Target, a bacterial DUF4926 domain-containing protein (possibly one domain of it): MEELDYVVLTQDLPEHRLYAGDVGMILHVRGAQQGYEVEFVTLKGDLLALVALSPDQVRAIAEDEVVHTRRMPPV

Starting design, a 72-residue minibinder: SLRELRRLAAETLEHLADTDPRAARRLRRQLDESVHTLEDFAHLARQMHLKVIGNPRAAEAHKRFVRAIKAN

Modelled complex:
Amino acid sequence: MEELDYVVLTQDLPEHRLYAGDVGMILHVRGAQQGYEVEFVTLKGDLLALVALSPDQVRAIAEDEVVHTRRMPPV
Amino acid sequence: SLRELRRLAAETLEHLADTDPRAARRLRRQLDESVHTLEDFAHLARQMHLKVIGNPRAAEAHKRFVRAIKAN
């Protein structure tokens, strides 16, 4: 997984209002096995979170996947 | 430079029009009328984010656009 690749969150991060299955983009790779800085946005383009994630918290998006949407939970 | 950011955004939207012409027209109008600052370009790039998935040419142009934003 490289900088600017799309990734899928593999676990819930409710402190960031993010849940498994959310799609983000890698903005920065923090060296080998150090993980990624990943940006998550709403469809309006609002920045939801920019989160440092370990490699096991994300996976590459597969070409045979169907993208789903979800409503943001209430604050 | 903001001129280069505008060019890269326009290029991304040209490719996006192949698969999502309604979104491309809407975002191009926004680019022309409402995008003036680096922050505006970053917001526009975020609006493109999920729309370019599955469009390889638009996705590549979007990466160049995001990379240029990060360089400024």

The site spanned target strands bearing Leu4, Asp5, Tyr6, Val23, Met25, Leu27, Glu39 and Val41, along with Glu3 and the loop around Leu43. The binder met it with its third helix (His43, Arg46, His49, Leu50), loop residue Ile53 and its fourth helix (Lys63, Val66, Arg67, Lys70). Nothing here was made or measured; all structures and outcomes were computed. Every mutation was in the binder, and each variant was built on and compared with the best design so far.

Changing histidine 49 to valine and histidine 62 to alanine was predicted to be harmless but gave no advantage. Val49 kept the backbone hydrogen bond to target Tyr6 and still rested against Tyr6, Met25 and Val41, losing only Gly24. His62 had merely grazed the target, so there was probably little to lose there.

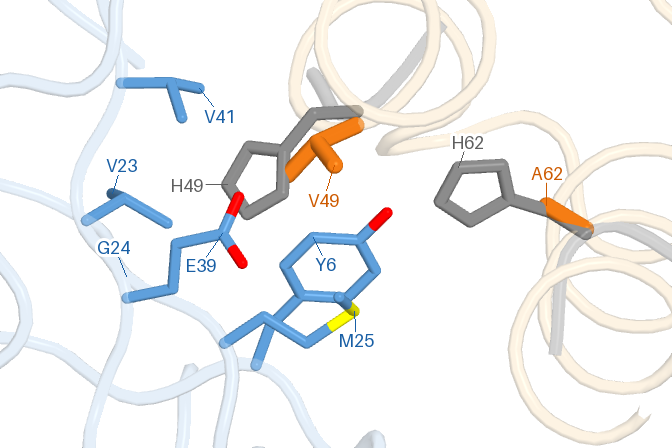
Histidine 49 to valine and histidine 62 to alanine near target Tyr6, Met25 and Val41, with old side chains gray, new ones orange and target residues blue. The close-ups each come from a single predicted structure, whose polar contacts are dashed; the discussion ignores those that don't recur across predictions.

Histidine 49 to tyrosine with lysine 63 to arginine was predicted to be tolerated, with no gain. Tyr49 exchanged the contacts with target Tyr6 for hydrogen bonds to the backbone of Met25 and Glu39. Arg63 stayed against target Leu4 but lacked the lysine's salt bridge to Asp5. Gains and losses may have cancelled.

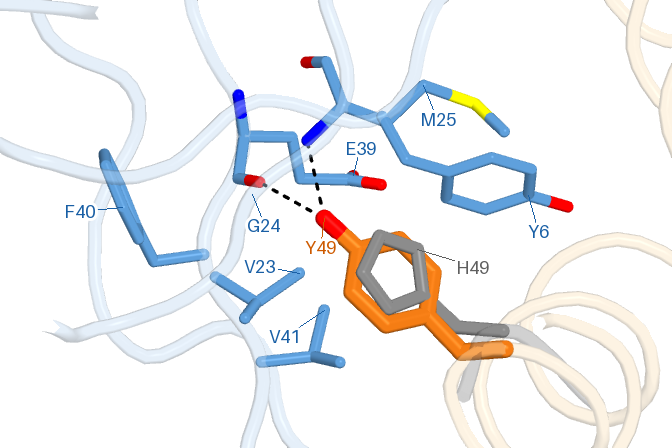
Histidine 49 to tyrosine, with target Tyr6, Met25, Glu39 and Val41.

The predicted effect of lysine 51 to arginine, alanine 59 to valine and lysine 70 to arginine was neutral. Arg51 engaged target Leu43 and its backbone, and Val59 reached target Tyr6. Arg70 kept the hydrogen bond to the target's Leu27 backbone and added packing there, but the salt bridge to Glu3 was lost.

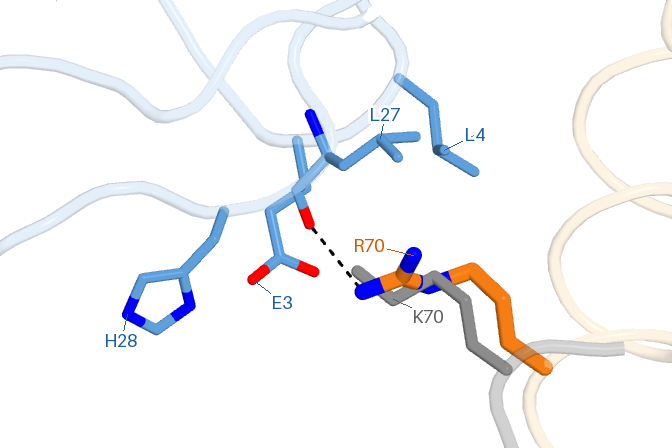
Lysine 70 to arginine, with target Glu3, Leu4 and Leu27.

Histidine 62 to arginine, lysine 63 to asparagine and arginine 67 to lysine produced a poorer predicted binder. It could not be placed reliably on the target, so its contacts were unknown. Lys63 and Arg67 had both lain against target Leu4, and a short, neutral asparagine could not have reproduced the salt bridge to Asp5.

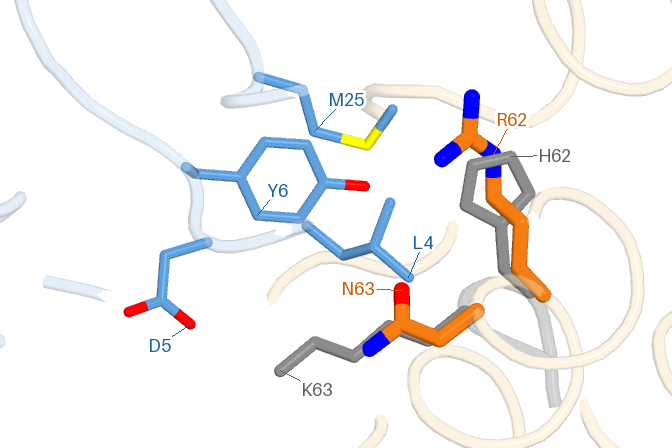
Lysine 63 to asparagine and histidine 62 to arginine, with target Leu4, Asp5 and Tyr6.

Together, arginine 46 to threonine, histidine 49 to valine and lysine 63 to tyrosine were predicted to be severely damaging. The binding geometry became uncertain. Since Val49 had been tolerated earlier, suspicion fell on the other two mutations, which removed the positive charges paired with target Glu39 and Asp5.

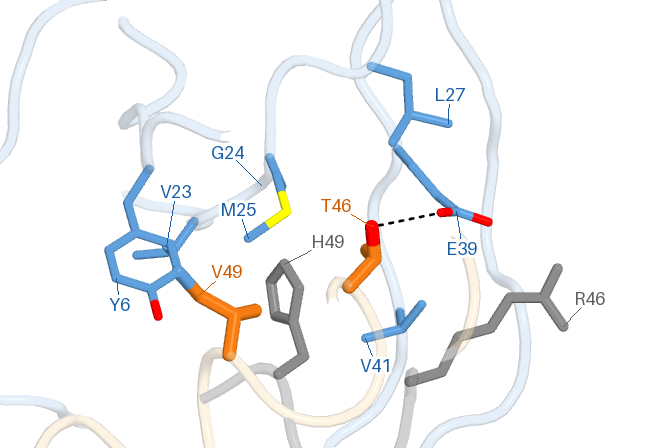
Histidine 49 to valine and arginine 46 to threonine, with target Tyr6, Glu39 and Val41.

Alanine 59 to valine, on its own, was predicted to be neither helpful nor harmful. The larger fourth-helix side chain reached target Tyr6, with which alanine had no lasting contact, but this extra packing was evidently not enough to matter.

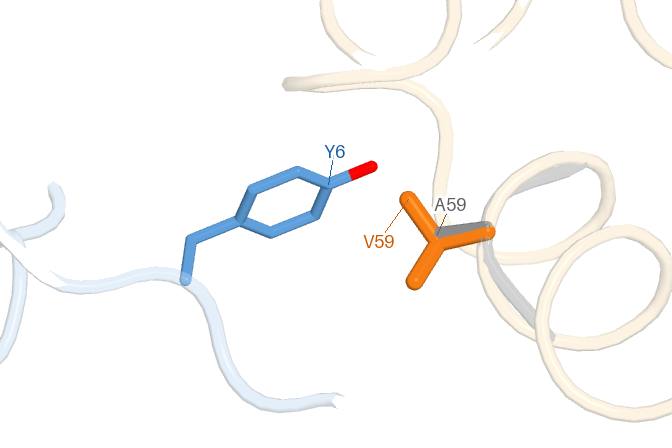
Alanine 59 to valine beside target Tyr6.

Lysine 51 to arginine, valine 66 to phenylalanine and arginine 67 to glutamine had a negative predicted effect. No dependable model of the complex emerged. Val66 and Arg67 had both touched target Leu4, so crowding by the phenyl ring or loss of the long arginine could have been responsible.

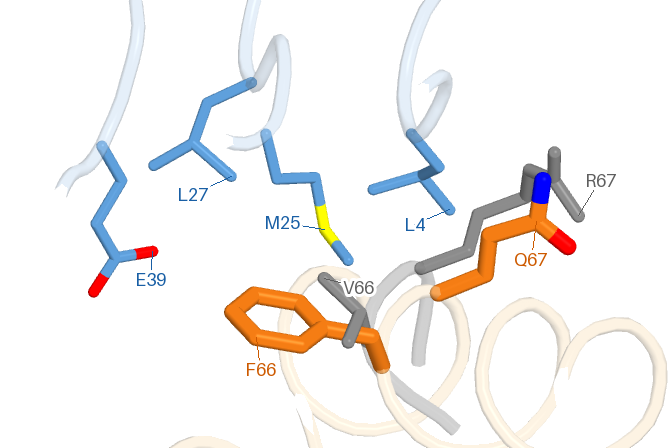
Valine 66 to phenylalanine and arginine 67 to glutamine, with target Leu4, Met25 and Leu27.

Arginine 46 to alanine was predicted to be harmful, and it left the binder's placement in doubt. The arginine had lain across target Glu39, Val41 and Gly45 and formed a salt bridge with Glu39. This single mutation suggested that its reach, its charge or both helped seat the third helix.

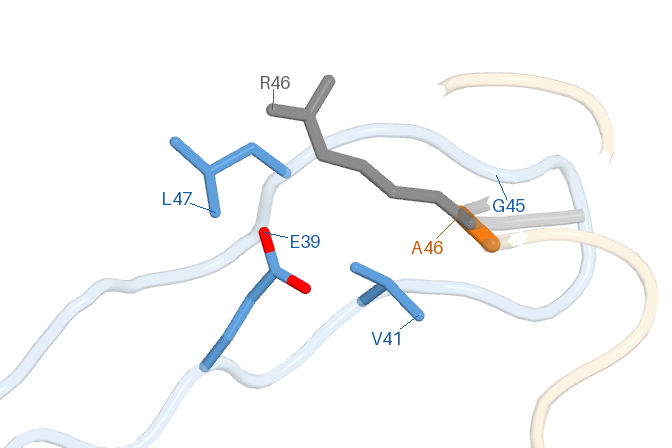
Arginine 46 to alanine, with target Glu39, Val41 and Gly45.

Histidine 49 to arginine with lysine 70 to arginine gave a far better predicted binder, which became the best design so far. Arg49 retained the backbone hydrogen bond to target Tyr6 and the packing on Tyr6, Met25 and Val41, while adding a salt bridge and a hydrogen bond to Glu39 and its backbone. Arginine can plausibly serve both surfaces, with its hydrocarbon stem on the nonpolar patch and its charged tip at the acid. Arg70 again traded the target's Glu3 for packing on Leu27. Having appeared in a neutral variant, it seemed the less likely cause, though neither mutation was tested alone.

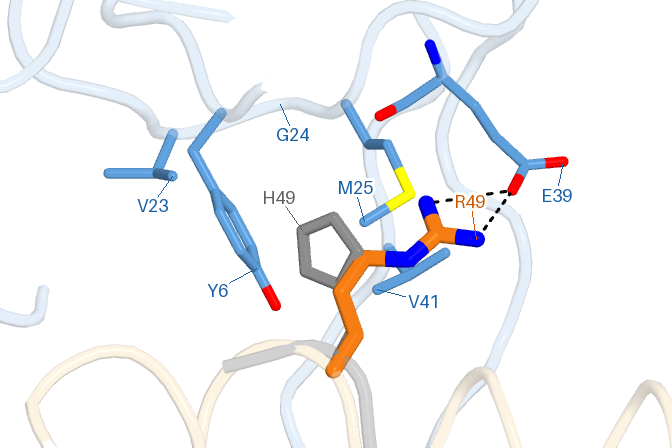
Histidine 49 to arginine, with target Tyr6, Met25, Glu39 and Val41.

Lysine 51 to arginine was predicted to be advantageous and was carried forward. In this background the lysine had hydrogen-bonded to the backbone of target Leu43, whereas the arginine lay against that residue. Its broader end may have covered the leucine better, a benefit that had not shown in the earlier combinations.

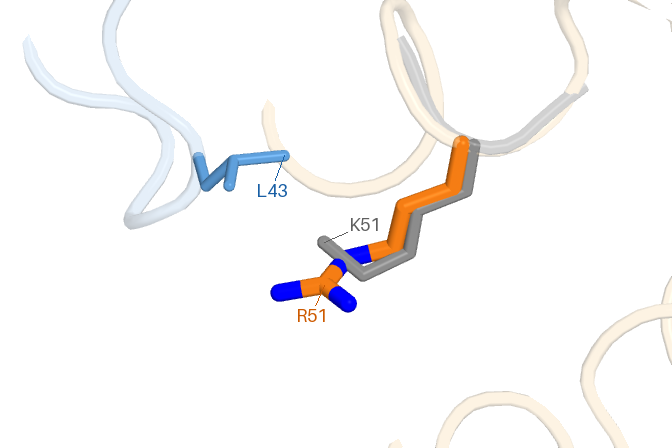
Lysine 51 to arginine beside target Leu43.

The predicted effect of leucine 50 to asparagine with arginine 51 to glutamate was strongly negative. Asn50 still met target Leu43 but no longer Val23, and Glu51 had no stable contact. Polar and acidic groups probably made poor partners for these hydrophobic residues.

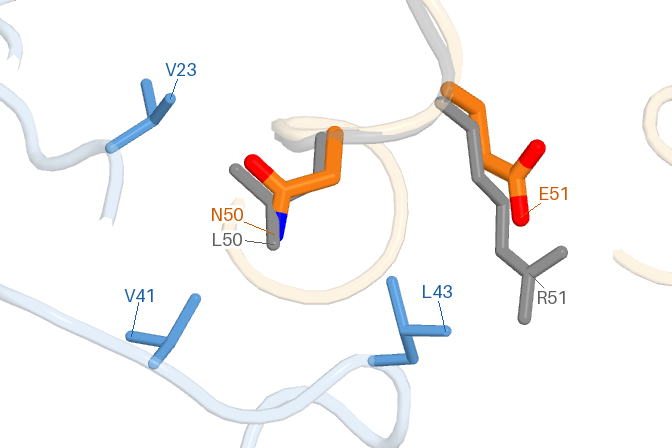
Leucine 50 to asparagine and arginine 51 to glutamate, with target Val23, Val41 and Leu43.

Arginine 49 to tyrosine and valine 52 to isoleucine made a much poorer predicted binder. Tyr49 kept target Met25 and Val41 but lost Tyr6 and the salt bridge to Glu39. Ile52 now leaned on that tyrosine and binder Arg46 paired with the glutamate, apparently without compensating.

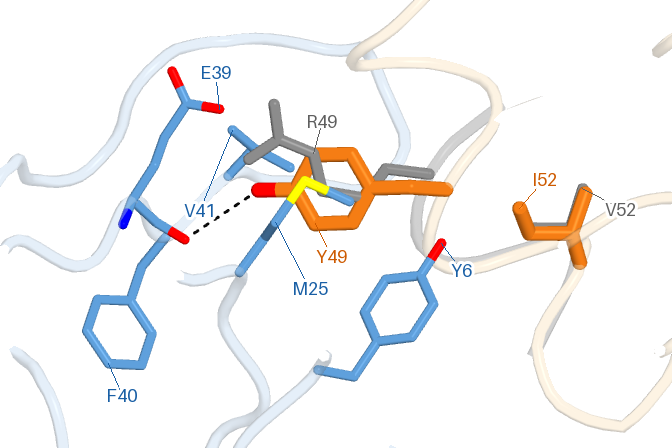
Arginine 49 to tyrosine and valine 52 to isoleucine, with target Tyr6, Met25, Glu39 and Val41.

Glutamine 47 to histidine with arginine 49 to serine was predicted to be very harmful. His47 settled against target Lys44. Ser49 hydrogen-bonded to target Tyr6 but gave up the packing and salt bridge, and binder His43, Arg46 and Arg51 lost contacts with the target's Leu43–Gly45 loop. Serine was probably too small to replace arginine.

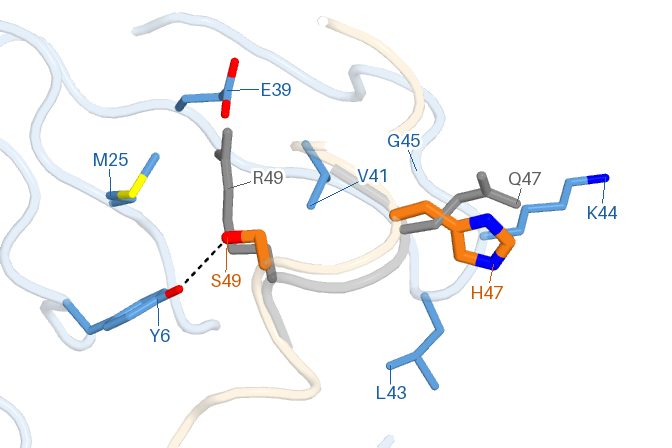
Arginine 49 to serine and glutamine 47 to histidine, with target Tyr6, Glu39 and Lys44.

Leucine 50 to alanine alone was predicted to be highly damaging. The leucine had spanned target Val23 and Leu43, while alanine only brushed Leu43. This pointed to hydrophobic bulk at position 50 as a mainstay of the interface.

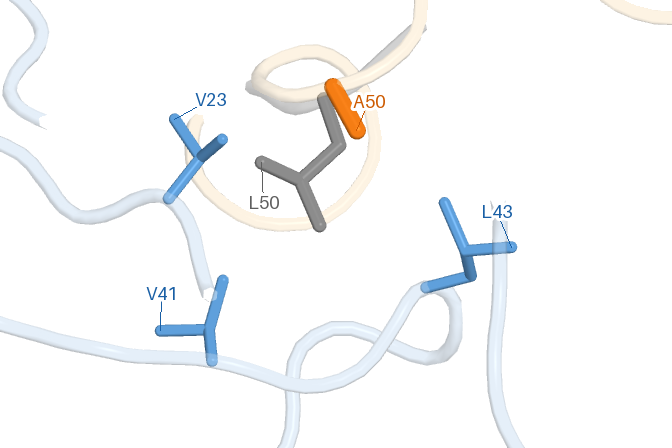
Leucine 50 to alanine, with target Val23, Val41 and Leu43.

Arginine 49 to leucine, leucine 50 to arginine and arginine 70 to asparagine had a large negative predicted effect. The variant found no trustworthy position on the target. It removed the charge that had paired with target Glu39, put one where leucine had met Val23 and Leu43, and shortened the side chain at Leu27; any of these could have contributed.

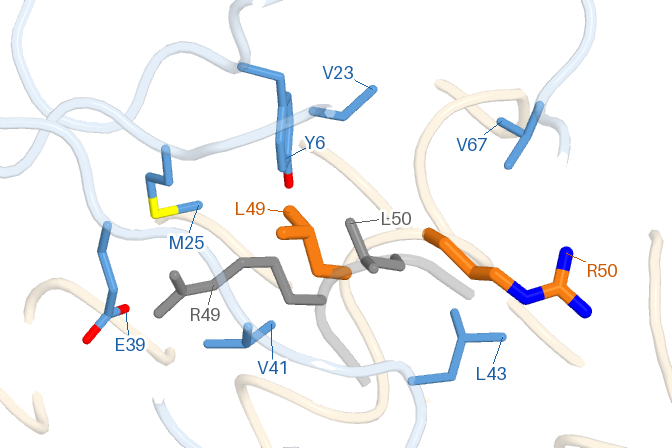
Arginine 49 to leucine and leucine 50 to arginine, with target Val23, Glu39 and Leu43.

Glutamate 4 to arginine, glutamate 11 to aspartate and alanine 59 to valine yielded a better predicted binder, and all were kept. Val59 again met target Tyr6, while the first-helix positions stayed clear of the target. Because Val59 alone had been neutral in the starting design, the contacts did not settle where the gain came from.

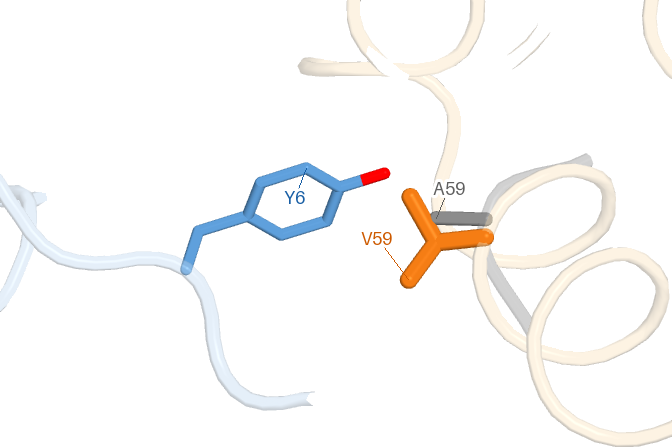
Alanine 59 to valine next to target Tyr6.

Leucine 50 to isoleucine with arginine 67 to tyrosine was predicted to be harmful. Ile50 still touched target Val23 and Leu43, and Tyr67 still touched target Leu4, so the contacts offered no explanation. Altered shape or the lost charge may have mattered.

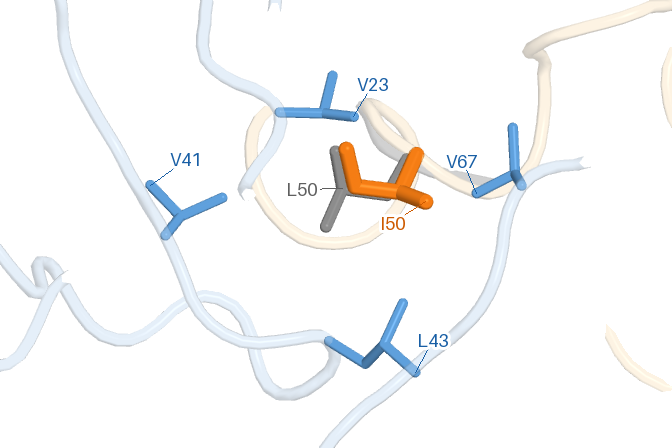
Leucine 50 to isoleucine, with target Val23, Val41, Leu43 and Val67.

Arginine 46 to leucine and leucine 50 to glycine gave a far poorer predicted binder. Leu46 lost target Val41 and the hydrogen bond to the Gly45 backbone. Gly50 left target Val23 and scarcely reached Leu43, and glycine may also have weakened the helix.

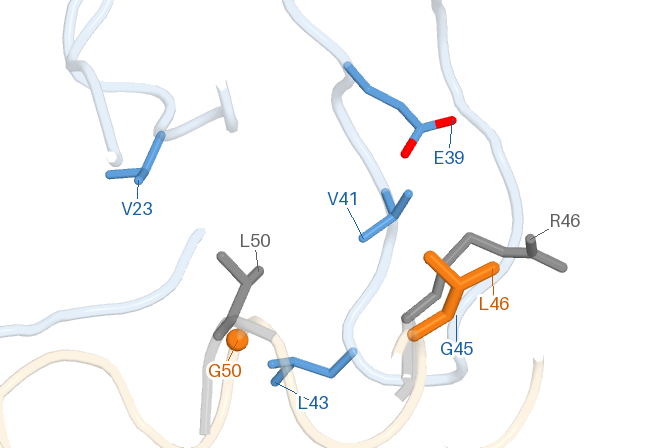
Arginine 46 to leucine and leucine 50 to glycine, with target Val23, Val41, Leu43 and Gly45.

The best design overall: SLRRLRRLAADTLEHLADTDPRAARRLRRQLDESVHTLEDFAHLARQMRLRVIGNPRAVEAHKRFVRAIRAN

It carried Arg4, Asp11, Arg49, Arg51, Val59 and Arg70, and was a far better predicted binder than the start, with a confidently modelled interface.

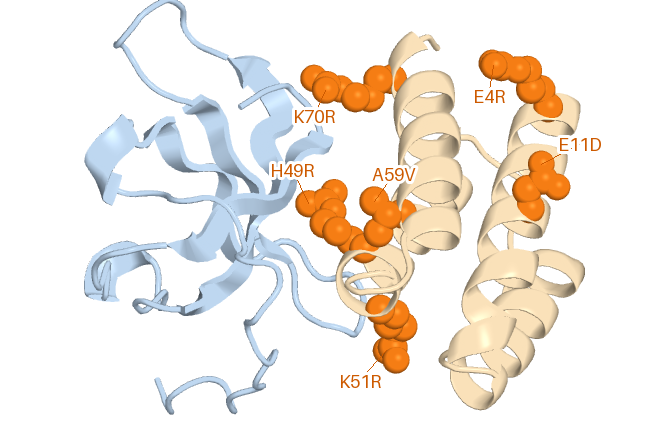
The final complex, with the target pale blue, the binder pale orange and side chains that differ from the start as orange spheres.

For this target, the predictions favored leucine at binder position 50, against target Val23 and Leu43, surrounded by arginines. Arg49 covered the target's Tyr6, Met25 and Val41 and paired with Glu39, Arg46 reached its Val41 and Gly45, and Arg51 engaged its Leu43. Evidence was less direct elsewhere: binder Ile53 and Val59 met target Tyr6; Lys63, Val66 and Arg67 surrounded target Leu4, with the lysine bridging to Asp5; and Arg70 reached target Glu3 and Leu27.

The predictions argued most clearly against shrinking Leu50 or Arg46. Polar residues at 50, replacements for Arg49 and changes at 66 or 67 also fared badly, though only in combinations. Added contacts alone did not ensure a gain, and the preferred design combined hydrophobic packing with long, positive side chains near the target's acids and backbone.